The target is a DNA-binding transcriptional regulator of the ArsR family, from Actinomycetes.

Target sequence: MTADRAFDALADEVRREILSVLARHGECSAGDIAAKVGRVGRTTVSSHLRVLRTSGVVAERKAGRNRYYSLDSAGPARDALTFLQELFQSSLTELKTTAETTPAEPLPKHSGKAG

Starting sequence of the 69-residue minibinder: SLREAFREWLEDKRREFNRIIRRVEAEGSPRSEALAAWLTEQFEEAMEEIREEREEIIREREEEARRRQ

Nothing here was measured experimentally; both the structures and the effects on binding are computational predictions.

What happens when the binder's second helix takes the mutation alanine 46 to leucine? Affinity is expected to stay about the same, so the starting design remains the current lead. Both side chains rest against target Leu87 and Phe88, and the larger one finds no new partner. Elsewhere, binder Ala34 loses touch with target Phe7.

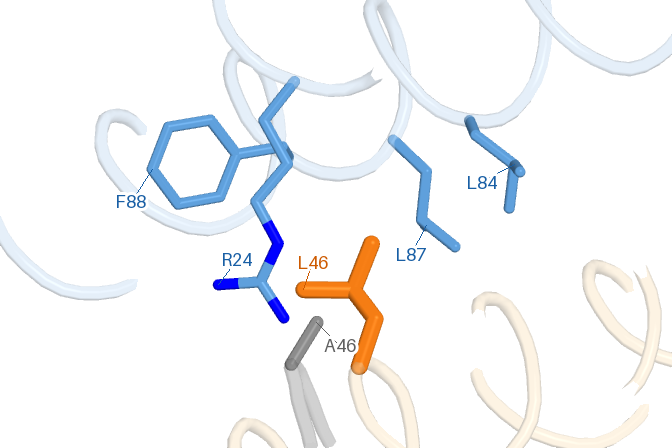
Alanine 46 to leucine near target Leu87 and Phe88, with the old side chain gray, the new one orange and target residues blue. Here and below, any dashes link polar atoms that lie close in one sampled model; the text follows the consensus of the predictions, so the two can differ.

How does tryptophan 9 to arginine, in the first helix, compare? This candidate is expected to bind about as well as the current lead and is not kept. Tryptophan lies against target Leu87, whereas arginine touches and hydrogen-bonds to target Thr98. The new polar contact may roughly repay the lost hydrophobic one.

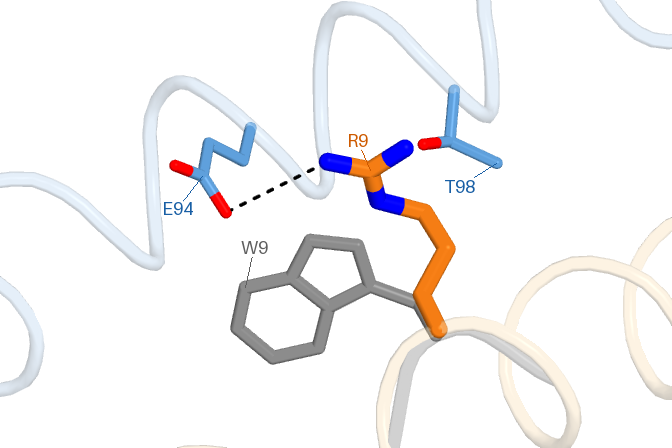
Tryptophan 9 to arginine near target Glu94 and Thr98, with the old binder overlaid on the new pose.

What does lysine 13 to leucine do, one turn along that helix? It is expected to reduce affinity, so lysine stays. Binder Lys13 lies across target Phe83 and Leu87, presumably using its long hydrocarbon stem. The leucine candidate cannot be placed reliably on the target, which leaves the cause uncertain.

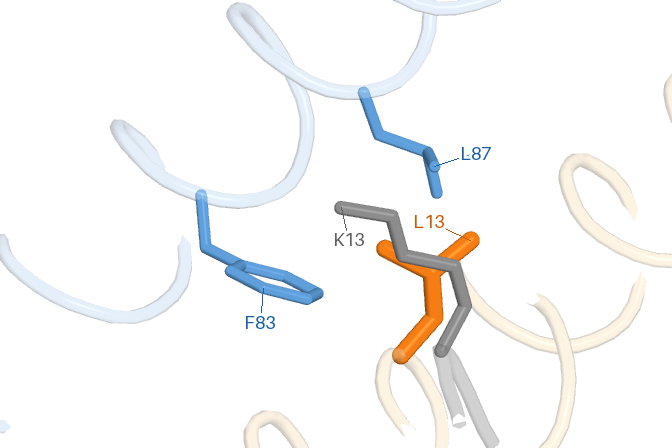
Lysine 13 to leucine, with target Phe83 and Leu87.

How does a candidate with arginine 31 to asparagine fare? It is expected to be a weaker binder and is dropped. Early in the second helix, Arg31 hydrogen-bonds to the backbone of target Gly56, while asparagine only grazes target Gly56 and Asp72, probably for lack of reach. The binder shifts: its Met47 meets target Leu87, but its Ala34 and Ile57 leave target Phe7 and Leu95, respectively.

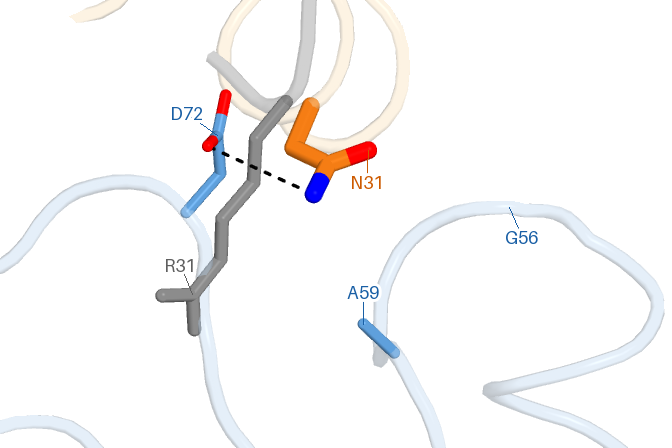
Arginine 31 to asparagine near target Gly56 and Asp72, with the old binder overlaid on the new pose.

What is the effect of tryptophan 9 to tyrosine? The mutation is expected to enhance affinity, and this candidate becomes the current lead. In place of tryptophan's contact with target Leu87, tyrosine lies against target Glu94 and Leu95 and hydrogen-bonds to Glu94. A ring tipped with a hydroxyl seems well suited to these neighboring acidic and hydrophobic residues. Binder Trp38 also gains a contact with target Leu71.

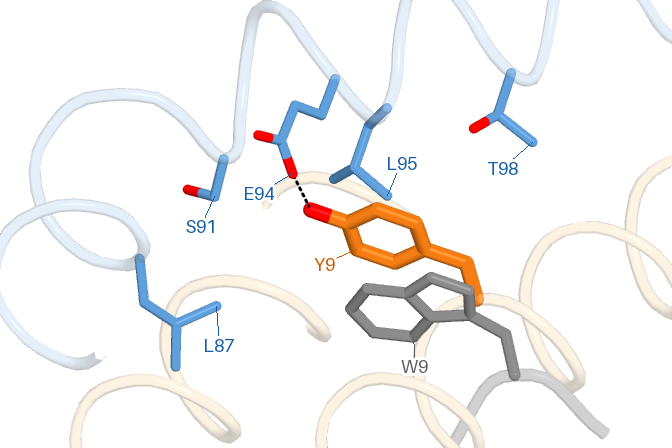
Tryptophan 9 to tyrosine, with target Leu87, Glu94 and Leu95.

What follows from combining phenylalanine 6 to asparagine, tyrosine 9 to leucine and glutamate 16 to tyrosine? These first-helix mutations are expected to reduce affinity, and none is kept. Asn6 gives up phenylalanine's contacts with target Leu95 and Thr98, and Leu9 merely brushes target Glu94, without the hydrogen bond. Tyr16 touches target Phe83 as glutamate does. A salt bridge forms between binder Glu41 and target Arg16, but one between binder Arg23 and target Asp79 is among the other losses. No single mutation can be blamed.

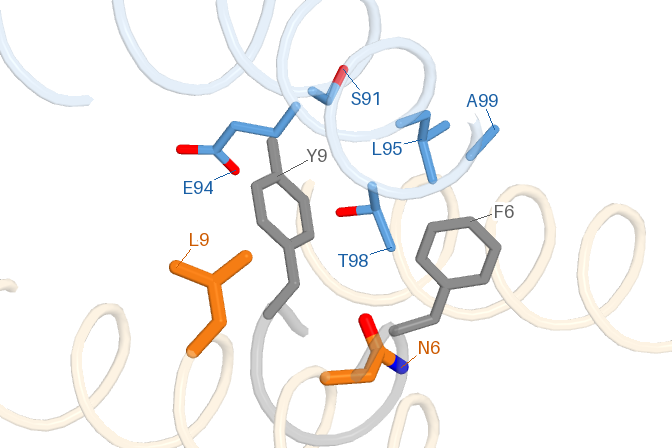
Tyrosine 9 to leucine and phenylalanine 6 to asparagine, with target Glu94, Leu95 and Thr98.

How about phenylalanine 6 to lysine with glutamate 41 to aspartate? This candidate is expected to be a weaker binder, so the current lead stands. Lys6 finds no lasting replacement for target Leu95 and Thr98, and Asp41, in the second helix, loses a faint contact with target Arg16. Binder Leu2 also leaves target Ala99 and Thr102, and binder Tyr9 loses its hydrogen bond. The Phe6 ring may help seat this end of the helix.

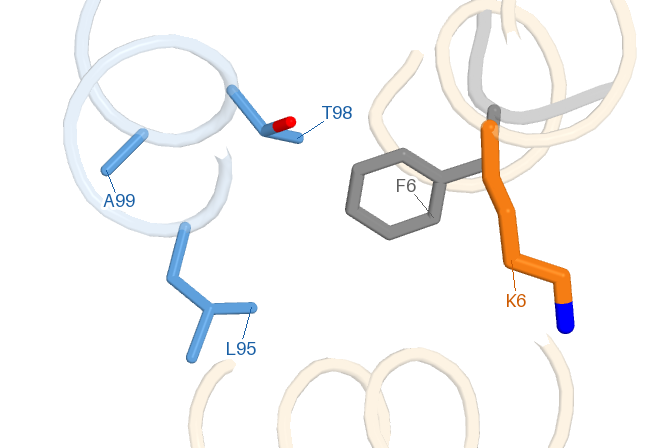
Phenylalanine 6 to lysine, with target Leu95, Thr98 and Ala99.

What do phenylalanine 6 to leucine, tyrosine 9 to phenylalanine and alanine 34 to aspartate do together? They are expected to reduce affinity greatly and are discarded. Leu6 only skims target Leu95, and Phe9, lacking the hydroxyl, cannot hydrogen-bond to target Glu94. In the second helix, Asp34 loses alanine's contact with target Phe7. The binder moves, and its Lys13 loses a salt bridge to target Glu94. These losses probably add up, though their shares are unknown.

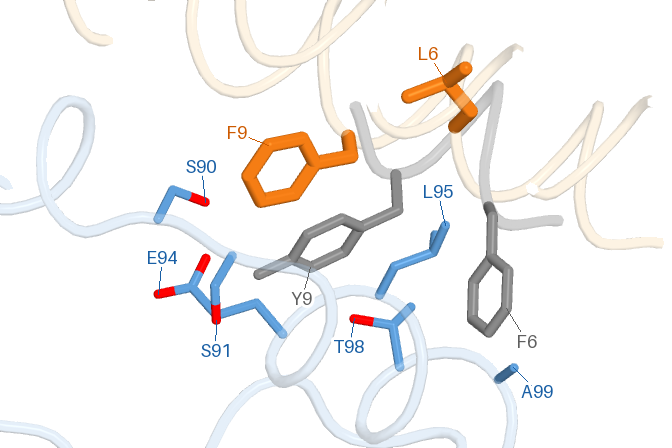
Tyrosine 9 to phenylalanine and phenylalanine 6 to leucine, with target Ser90, Glu94 and Leu95.

What comes of alanine 5 to lysine, alanine 34 to arginine and leucine 35 to glutamine? The candidate is expected to be a stronger binder, and all three mutations enter the current lead. In the first helix, Lys5 keeps alanine's contact with target Thr102, adds a hydrogen bond to it and reaches target Thr98. Arg34 trades target Phe7 for a hydrogen bond to the backbone of target Thr54. Where Leu35 hardly reaches target Leu10, Gln35 hydrogen-bonds to the backbone of target Gly56 and pairs its own backbone with that of target Ser55.

As the binder repositions, its Arg31 gains a salt bridge to target Asp72, and its Trp38 exchanges target Ala23, Leu71 and Leu81 for Leu52. Polar side chains plausibly suit the target's accessible backbone here, but the credit belongs to the set.

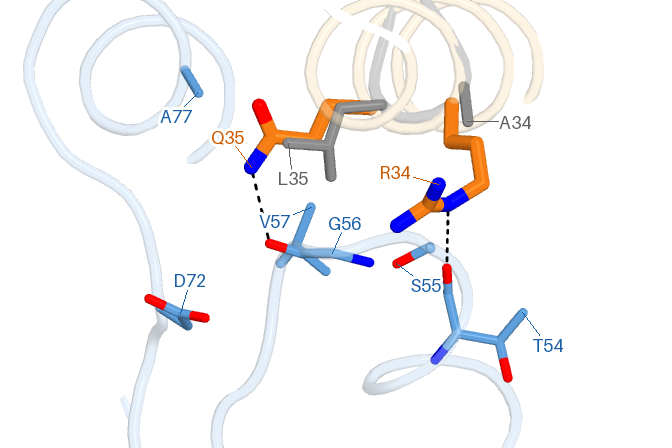
Leucine 35 to glutamine and alanine 34 to arginine near target Thr54, Ser55 and Gly56, with the old binder overlaid on the new pose.

How does glutamate 45 to phenylalanine, midway along the second helix, affect the design? It is expected to leave affinity essentially unchanged and is not adopted. Glutamate sits near the like charge of target Asp12, while phenylalanine removes that pairing and touches target Ala9, Asp12 and Phe88. The contacts look favorable and do not explain the lack of gain.

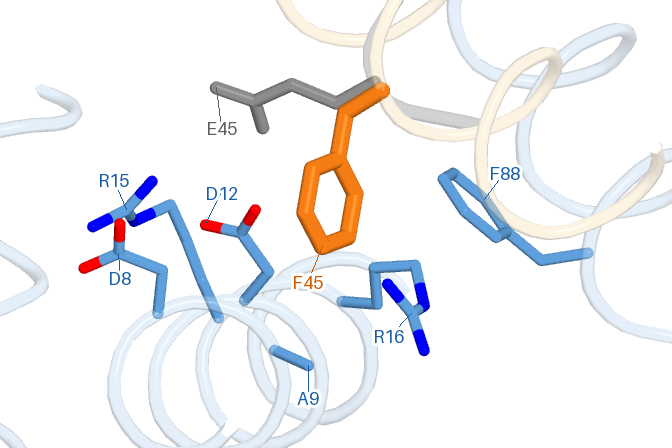
Glutamate 45 to phenylalanine, with target Ala9, Asp12 and Phe88.

What happens with arginine 34 to tyrosine plus phenylalanine 43 to leucine? The pair is expected to reduce affinity, leaving the current lead in place. Tyr34 leans on target Ser55 but lacks arginine's bond to the target Thr54 backbone. Further along the second helix, Phe43 spans target Phe83, Leu84 and Leu87, whereas the smaller leucine reaches only Leu84. Either loss could account for the result.

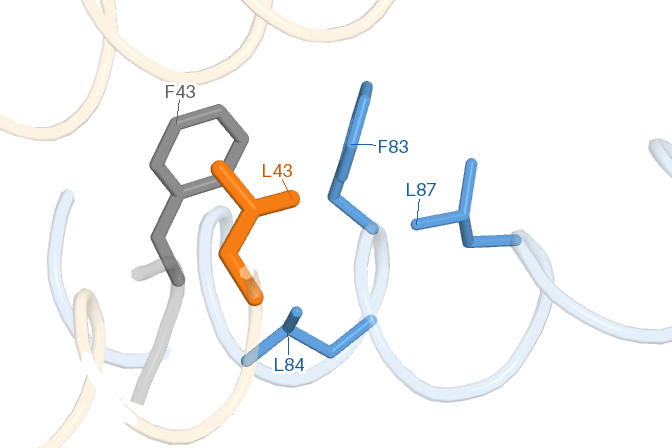
Phenylalanine 43 to leucine, with target Phe83, Leu84 and Leu87.

What does leucine 39 to arginine do? This candidate is expected to be a much weaker binder and is set aside. From the second helix, Leu39 nestles against target Ala80 and Leu81. A long, charged side chain probably fits poorly in that hydrophobic spot, although no dependable bound arrangement emerges to show this.

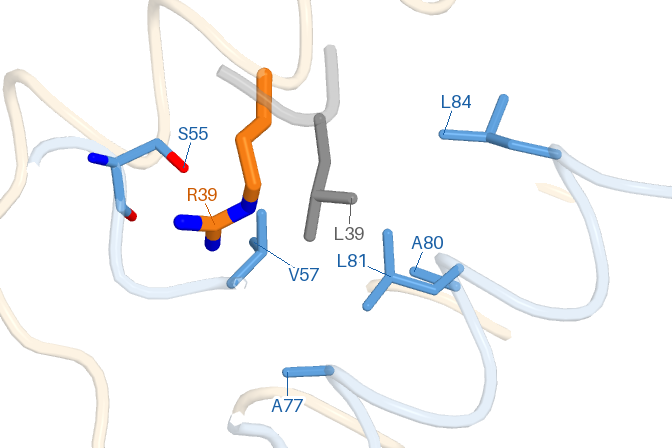
Leucine 39 to arginine near target Ala80 and Leu81, with the candidate overlaid on the earlier design's pose.

How does glutamine 35 to histidine compare? It is expected to reduce affinity, so glutamine is retained. Histidine keeps the hydrogen bond to the backbone of target Gly56 and adds contact with target Val57, while binder Trp38 regains target Leu81. However, the backbone pairing with target Ser55 disappears. Flexible glutamine may let the two main chains align better than a rigid ring does.

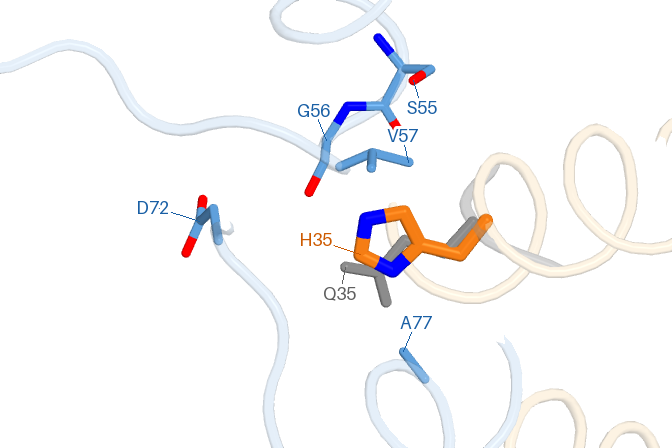
Glutamine 35 to histidine, with target Ser55, Gly56 and Val57.

What results from tryptophan 38 to tyrosine with glutamate 45 to isoleucine? These second-helix mutations are expected to enhance affinity greatly, and the candidate becomes the current lead. Tyr38 keeps tryptophan's contacts with target Leu52, Ser55 and Val57 but releases target Arg15 and Leu19. Ile45 removes the negative charge near target Asp12 and meets target Phe88, while binder Ile50 gains target Leu95.

The smaller ring may fit more comfortably, and isoleucine may suit the hydrophobic surface. Neither mutation is tested alone, but charge removal seems insufficient, since phenylalanine at position 45 brings no predicted gain.

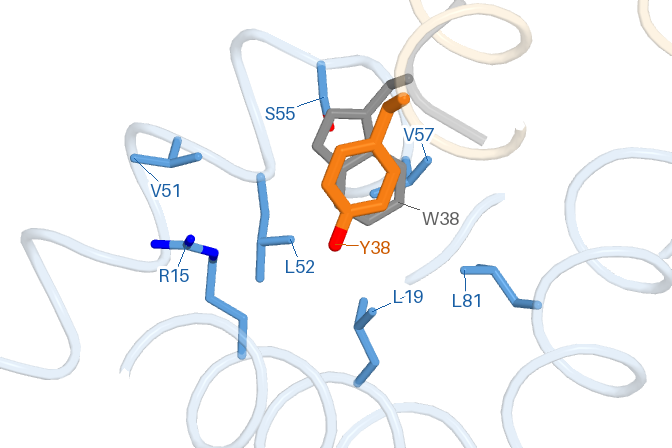
Tryptophan 38 to tyrosine, with target Arg15, Leu19, Leu52, Ser55 and Val57.

How do phenylalanine 6 to tyrosine, isoleucine 45 to valine and glutamate 53 to serine fare together? Affinity is expected to hold steady, and they are not carried forward. Tyr6 preserves the ring's contacts with target Leu95 and Thr98, adding a hydrogen bond to the Leu95 backbone. Val45 still meets target Phe88, but Ser53, also in the second helix, scarcely reaches target Leu92, on which glutamate rests. Small gains and losses may cancel.

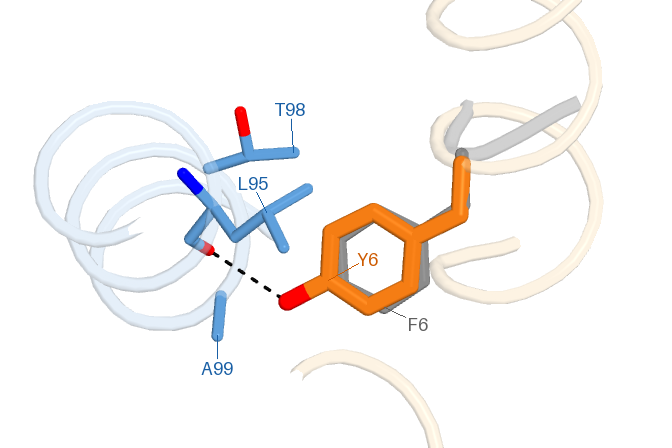
Phenylalanine 6 to tyrosine, with target Leu95, Thr98 and Ala99.

What is the effect of isoleucine 58 to leucine, late in the second helix? The candidate is expected to be a comparable binder, so isoleucine stays. Neither side chain holds a lasting contact with the target, which probably explains the result despite a few altered contacts elsewhere.

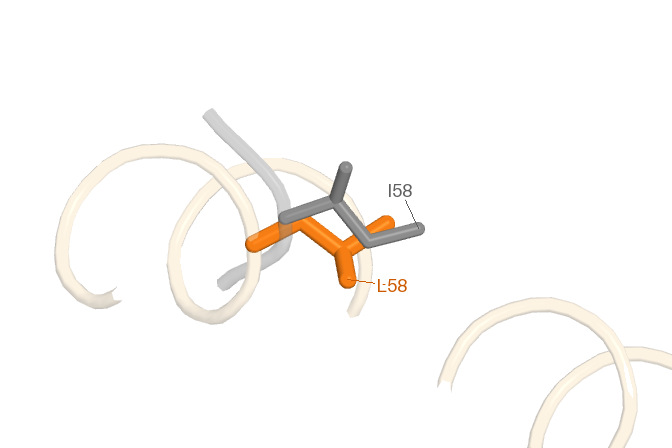
Isoleucine 58 to leucine, with no target residue near enough to draw.

What does glutamate 16 to leucine change? No appreciable difference in affinity is expected, and the current lead is kept. Both residues lie against target Phe83, as tyrosine does at this position, suggesting that the contact tolerates varied side chains.

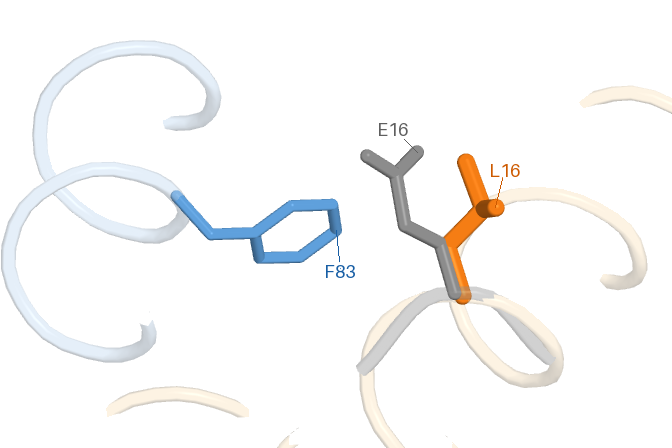
Glutamate 16 to leucine, with target Phe83.

The best design overall is the candidate that introduces Tyr38 and Ile45, having inherited Lys5, Tyr9, Arg34 and Gln35. It is expected to be a much stronger binder than the starting design, and its interface is modelled with confidence.

Final sequence: SLREKFREYLEDKRREFNRIIRRVEAEGSPRSERQAAYLTEQFEIAMEEIREEREEIIREREEEARRRQ

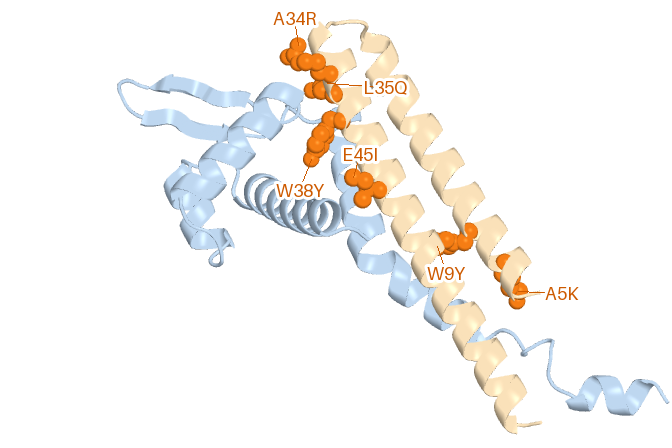
The whole final complex, with the target pale blue, the binder pale orange and side chains that differ from the start as orange spheres.

Against this target, the predictions favor a hydrophobic center with hydrogen bonds on either side. Binder Leu39 and Phe43 cover target Ala80, Leu81, Phe83, Leu84 and Leu87, supported by binder Lys13, Phe17, Ile20 and Ile50. Binder Tyr38 and Ile45 are favored as a pair, facing target Leu52 and Phe88, respectively. On one side, the predictions prefer an aromatic ring at binder position 6 against target Leu95, and tyrosine at position 9 to bond with target Glu94. On the other, they prefer long polar residues, binder Arg31, Arg34 and Gln35, which reach the target backbone from Thr54 to Gly56.

The single mutations they disfavor are leucine at binder position 13, asparagine at 31, histidine at 35 and especially arginine at 39. Combinations that remove the ring at 6 or 43, or the hydroxyl at 9, are also expected to reduce affinity. Leucine at 16, 46 or 58 offers no predicted benefit.